Q: The target is the stage 0 sporulation protein A homolog from Eubacteriales.

Target sequence: MRILIAEDDYVNRRFLFKFFSQYGDCDMVVNGEEAVQAFMFSVEEKDPYDVVCLDIMMPKLDGLKALKMINSIEKEKQITYENLSKKFVITALDNAKDVQNAFELGCEVYVTKPINTDKLIEVMKKLNLDIDDKK

Starting minibinder: MKLTEKEKEEARALLKQLYRNIFKLQRKFENGEMDEEEFRETIAIIKKKIEIAEKYFKGVKAIDNLVKRIKELLKRVNQ

The two are predicted to dock like this:
């Protein structure tokens, strides 16, 4: 399983990395531009990410823009519904409008800050990923 | 000098492999599988390979763009 983690905050990025590395290979990026570039390469190389984690808070427009561009890449490459990357976003509690926008762009789950293990286990369940299938 | 399409494809494949190696290197460092000295030495090796490809394929637009993207990632990871 391949996971893309886009998070500019080192503490959050490292926490996500330590959690998800139990389930697959994680690539870490720190902004939306890097996220879009990594995603496009993965599709071009026919080795796509299975899961994409995006913090849409910092920088706010960059995170949603990245999600929009990733969605556009999957449409342009005619990725079938079954092969679409599973996407979740990280956000603040009071960011309901951006959460709605993320769902419209193909996000399946959101997580509020602060992140913790229980919230990430819930993400795994909502994405239909086996929490006991550690590598 | 006129580069063949095969040579351009081989250069793109090499550069894409270097891009993936930067992410792998970052993972190894974050997992404690590599100390800082070994990390910096590996970064220097990757940088040298990028520079060689850059000089040899200079003026090939697709390769120049790919080199730029890889150099930006490497600089960020090396910080």

A: All structures and binding effects here are computational predictions, not experimental measurements.

Q: Does F23R/N31M in the binder compromise binding relative to the starting design?

A: Yes, predicted binding suffers badly. Both positions are on helix 1, where F23 rests against target D27 and V29, and N31 against target F17. The variant has no reliable docked pose, so its contacts are unknown, and neither substitution can be blamed alone.

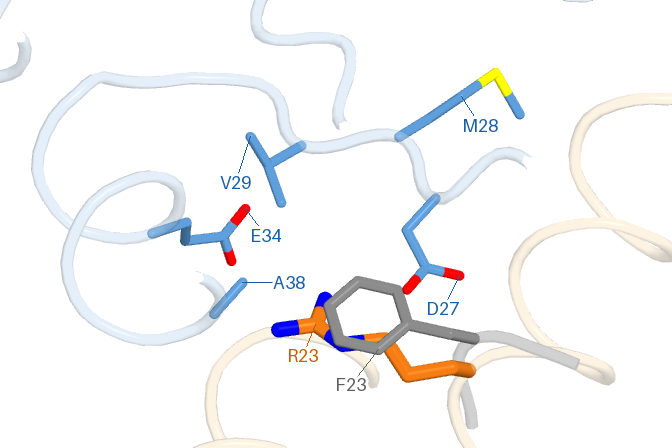
F23R, with the old side chain grey, the new one orange, and target D27, M28, V29, E34 and A38 blue. Dashes in these pictures mark polar contacts in a single prediction; the text follows the consensus of the predictions, so the two can differ.

Q: Would R76H bind better or worse than the starting design?

A: Far worse, by prediction. On helix 3, R76 hydrogen-bonds to the backbone of target M28, lies against target V30 and forms a salt bridge with target E34. The variant cannot be placed with confidence. Histidine, shorter and mostly neutral, probably cannot do all three jobs.

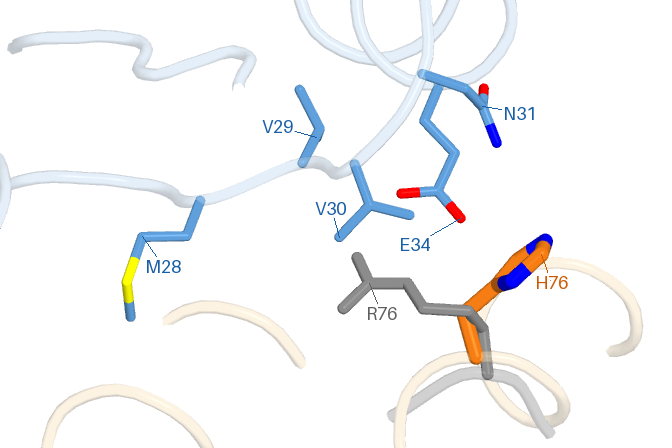
R76H overlaid on the earlier pose, near target M28, V30 and E34.

Q: Gain, loss or no change from Y19F/R76K?

A: A large predicted loss, with no dependable pose. Y19, on helix 1, contacts target F41, and phenylalanine keeps its ring but drops the hydroxyl. Lysine keeps the charge of R76 but lacks its branched hydrogen-bonding group. Either difference could matter.

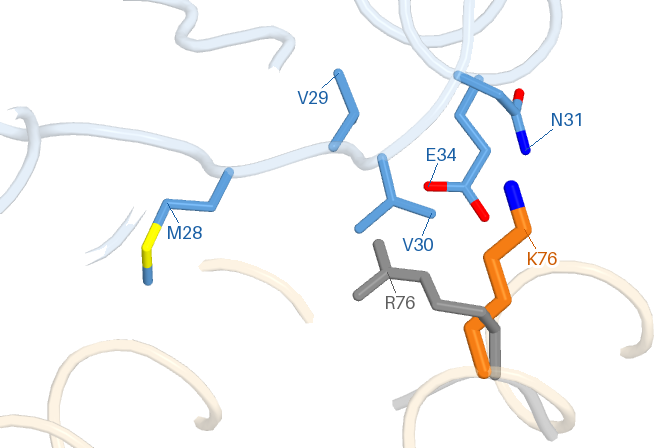
R76K overlaid on the earlier pose, beside target M28, V30 and E34.

Q: How would you characterise the effect of F23I/R76T?

A: Strongly unfavourable in the model, and the binding pose is uncertain. Isoleucine removes the aromatic ring beside target D27 and V29, while threonine is uncharged and probably too short to reach target E34. Their effects cannot be separated.

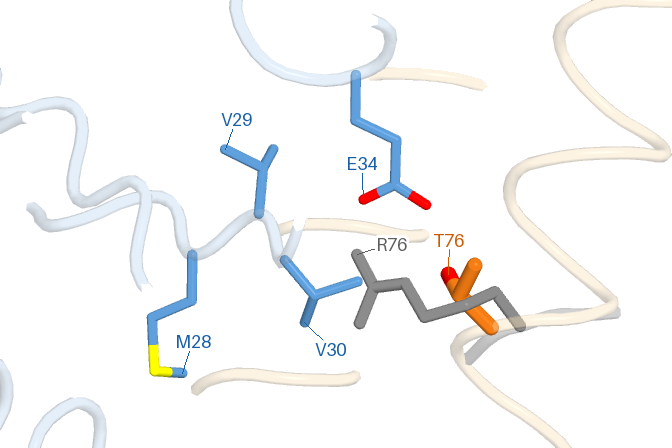
R76T overlaid on the earlier pose, with target M28, V29, V30 and E34.

Q: Should R20P be carried forward?

A: No; it is predicted to undermine binding severely. R20 forms a salt bridge with target D47, whereas the variant has no convincing pose. Proline removes that charge and may also distort helix 1, since it lacks a backbone hydrogen-bond donor.

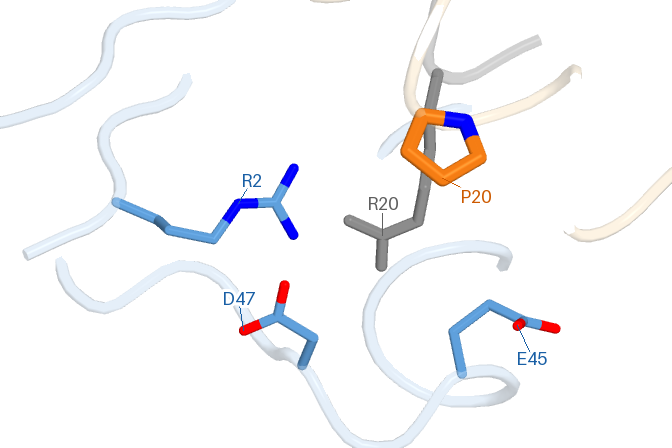
R20P overlaid on the earlier pose, near target R2, E45 and D47.

Q: Can you summarise the consequence of E33D in the binder?

A: Enhanced predicted binding, making this the incumbent. This loop position has no lasting target contact with either acidic side chain. Binder R20 also stops packing against target D47, so the contacts do not explain the gain.

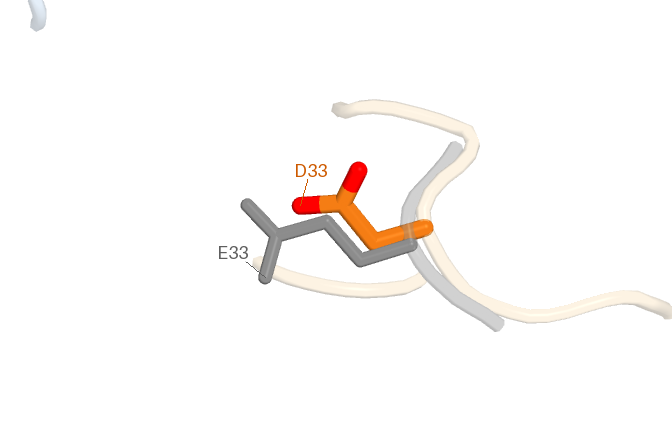
E33D in the binder, with no target residue close enough to draw.

Q: Does N65E/R76H compromise binding relative to the incumbent?

A: Yes, heavily, according to the prediction, and no reliable pose emerges. N65, on helix 3, has no steady target contact to lose. R76H is already damaging alone, so losing arginine's hold on target M28, V30 and E34 is the likelier cause.

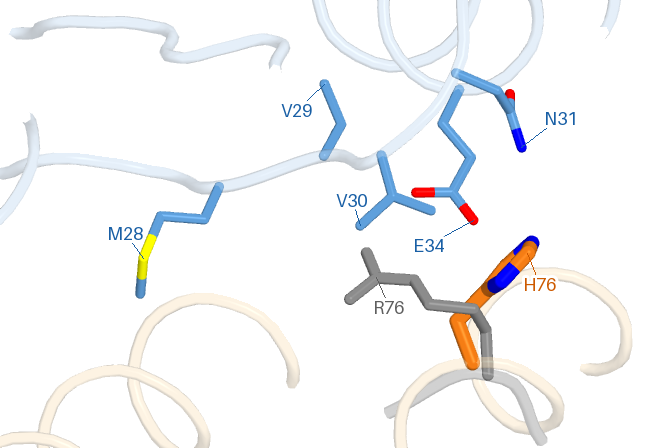
R76H laid onto the earlier pose, alongside target M28, V30 and E34.

Q: Would K16R/F23L bind better or worse?

A: Better, as modelled, and both join E33D in the incumbent. On helix 1, R16 keeps lysine's contact with target F41 and salt bridge to target E45, and adds a bridge to target E44. Arginine's broad charged tip plausibly suits these adjacent glutamates. L23 keeps contact with target D27 but gives up target V29 and A38.

Elsewhere, binder Q17 gains a hydrogen bond to target E45, while binder Y19 loses one to the backbone of target A38. This round cannot assign credit to either substitution.

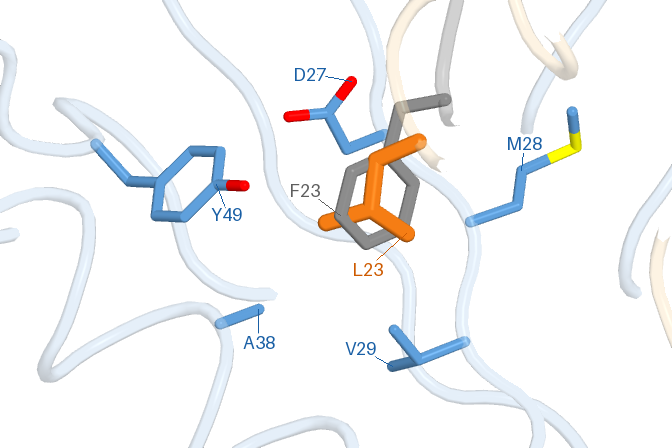
F23L beside target D27, V29 and A38.

Q: Gain, loss or no change from L23H?

A: A large computed loss. Histidine touches target D27 just as leucine does, but nearby contacts shift: binder R16 and Q17 lose their bonds to target E45, and binder R20 gains a bridge to it while leaving target F41. A polar ring here may unsettle the seating of helix 1.

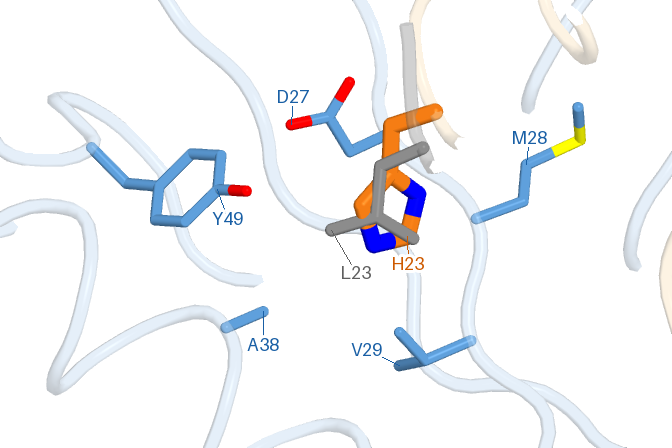
L23H near target D27, V29 and Y49.

Q: How would you characterise R76H on this incumbent?

A: Very unfavourable again for predicted binding. Histidine still lies against target V30 and hydrogen-bonds to target E34, but the salt bridge and the bond to the target M28 backbone disappear, as does binder Q17's bond to target E45. A neutral hydrogen bond seems a poor replacement for arginine's charge and reach.

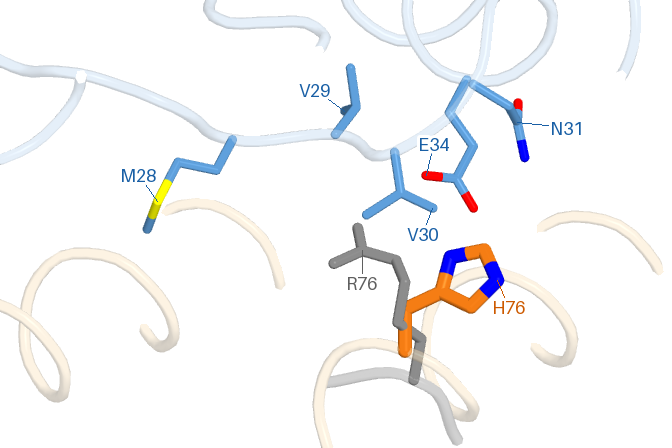
R76H with target M28, V30 and E34.

Q: Should Y56K be carried forward?

A: Yes; it is expected to boost binding, and it enters the incumbent. Neither residue at this helix 2 position makes steady contact with the target, so the interface offers no explanation.

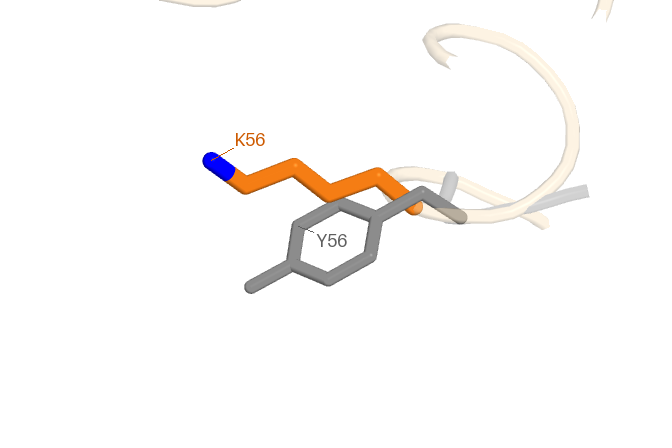
Y56K, with no target residue near enough to show.

Q: What is the binding consequence of Q17R?

A: Reduced predicted binding. On helix 1, Q17 only grazes target E45, and arginine forms a salt bridge with it. That apparently attractive contact does not account for the decline.

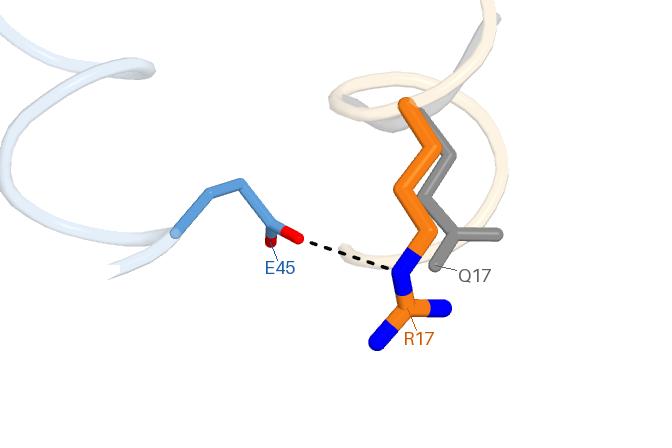
Q17R beside target E45.

Q: Does E30A/I43L compromise binding?

A: No, it is a predicted improvement, and both are kept. On helix 1, alanine gives up glutamate's salt bridge to target R14 and contact with target M28, but stays against target F17. Binder Q26 gains a hydrogen bond to the target M28 backbone, perhaps because its smaller neighbour leaves room. Position 43, on helix 2, has no stable target contact before or after, but may contribute indirectly.

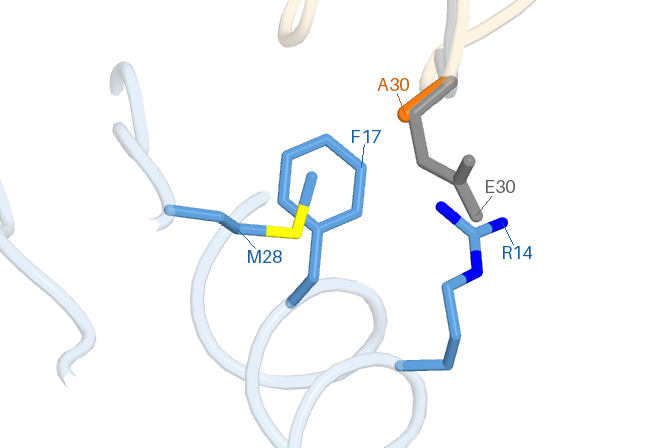
E30A near target R14, F17 and M28.

Q: Would R27M/R69H bind better or worse than the incumbent?

A: Much worse, in the prediction. On helix 1, M27 still meets target F17 and adds target M28, but loses the salt bridge to target D27 and packing against target D25 and C26. On helix 3, R69 bridges to target E33 and hydrogen-bonds to target Q37, whereas histidine merely rests against the latter. Removing two positive charges from an acidic surface is a plausible cause, though each one's share is unknown.

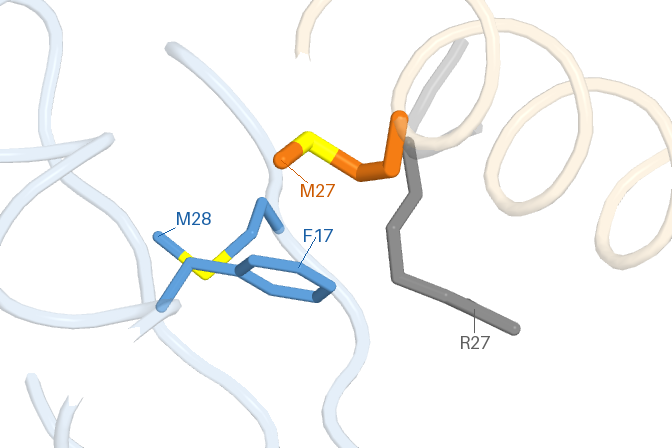
R27M near target F17 and M28, with the old binder laid onto the new pose.

Q: Gain, loss or no change from Q17R on the present incumbent?

A: Essentially no predicted change, so the incumbent stays. Here glutamine hydrogen-bonds to target E45, while arginine hardly reaches it. The extra charge brings no computed benefit in either background.

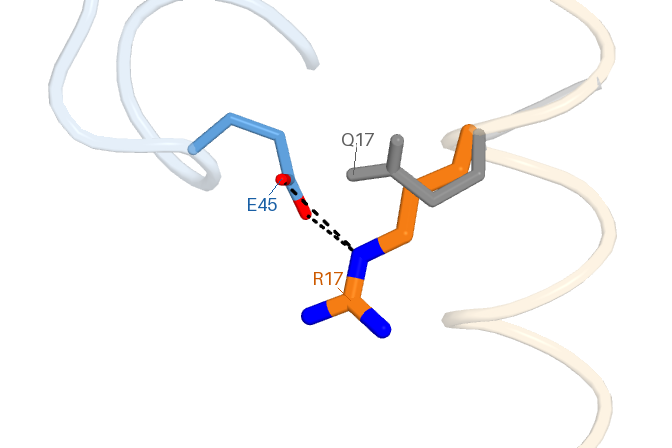
Q17R with target E45.

Q: How would you characterise R76Y?

A: Unfavourable: modelled binding drops sharply. Tyrosine retains contact with target V30 but loses the salt bridge to target E34. Binder R12, Q26 and R69 also lose polar links to target E44, M28 and Q37, respectively. Bulk alone appears insufficient here.

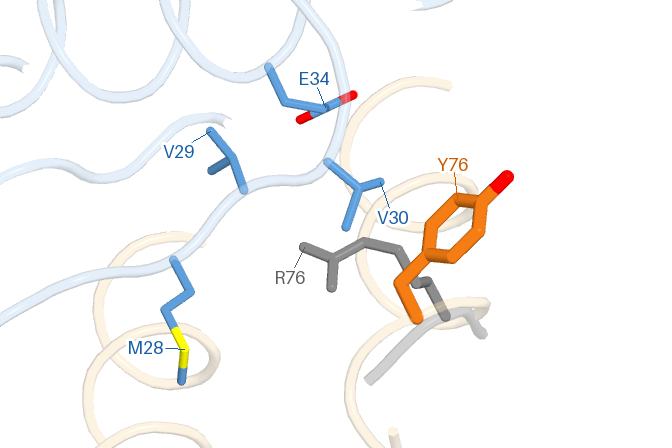
R76Y beside target M28, V29, V30 and E34.

Q: Which design is best overall?

A: The one carrying K16R/F23L/E30A/E33D/I43L/Y56K, which is predicted to bind far better than the start, with a confidently modelled interface.

Its sequence: MKLTEKEKEEARALLRQLYRNILKLQRKFANGDMDEEEFRETLAIIKKKIEIAEKKFKGVKAIDNLVKRIKELLKRVNQ

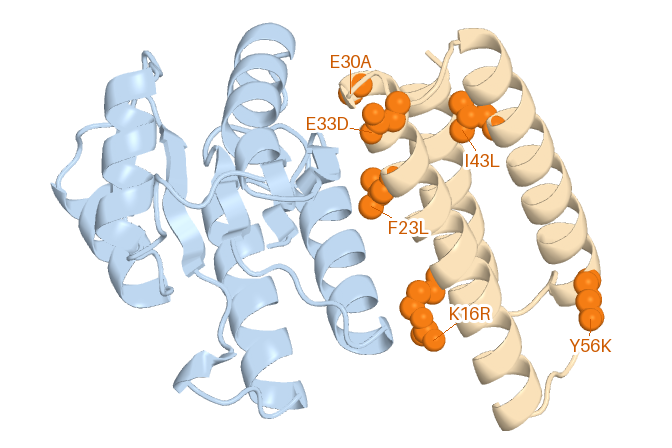
The final complex, with the target pale blue, the binder pale orange and the changed side chains as orange spheres.

Q: What does this target want from a binder?

A: The predictions favour arginines on helices 1 and 3 that reach the target's acidic residues. The best-supported is R76, against target V30 and E34. Binder R12 and R16 pair with target E44, R16 also with target E45, R20 with target D47, R27 with target D27, and R69 with target E33.

They also favour aromatic or aliphatic cover for target F41, from binder Y19 and L66, and neutral hydrogen bonds from binder Q17 and Q26. Leucine at binder position 23 and alanine at 30 fit well, although each arrives with another substitution.

The predictions argue against replacing R76, putting proline at 20 or histidine at 23, or removing the charges at 27 and 69 together. Positive charge seems to need the right position, since arginine at 17 does not help.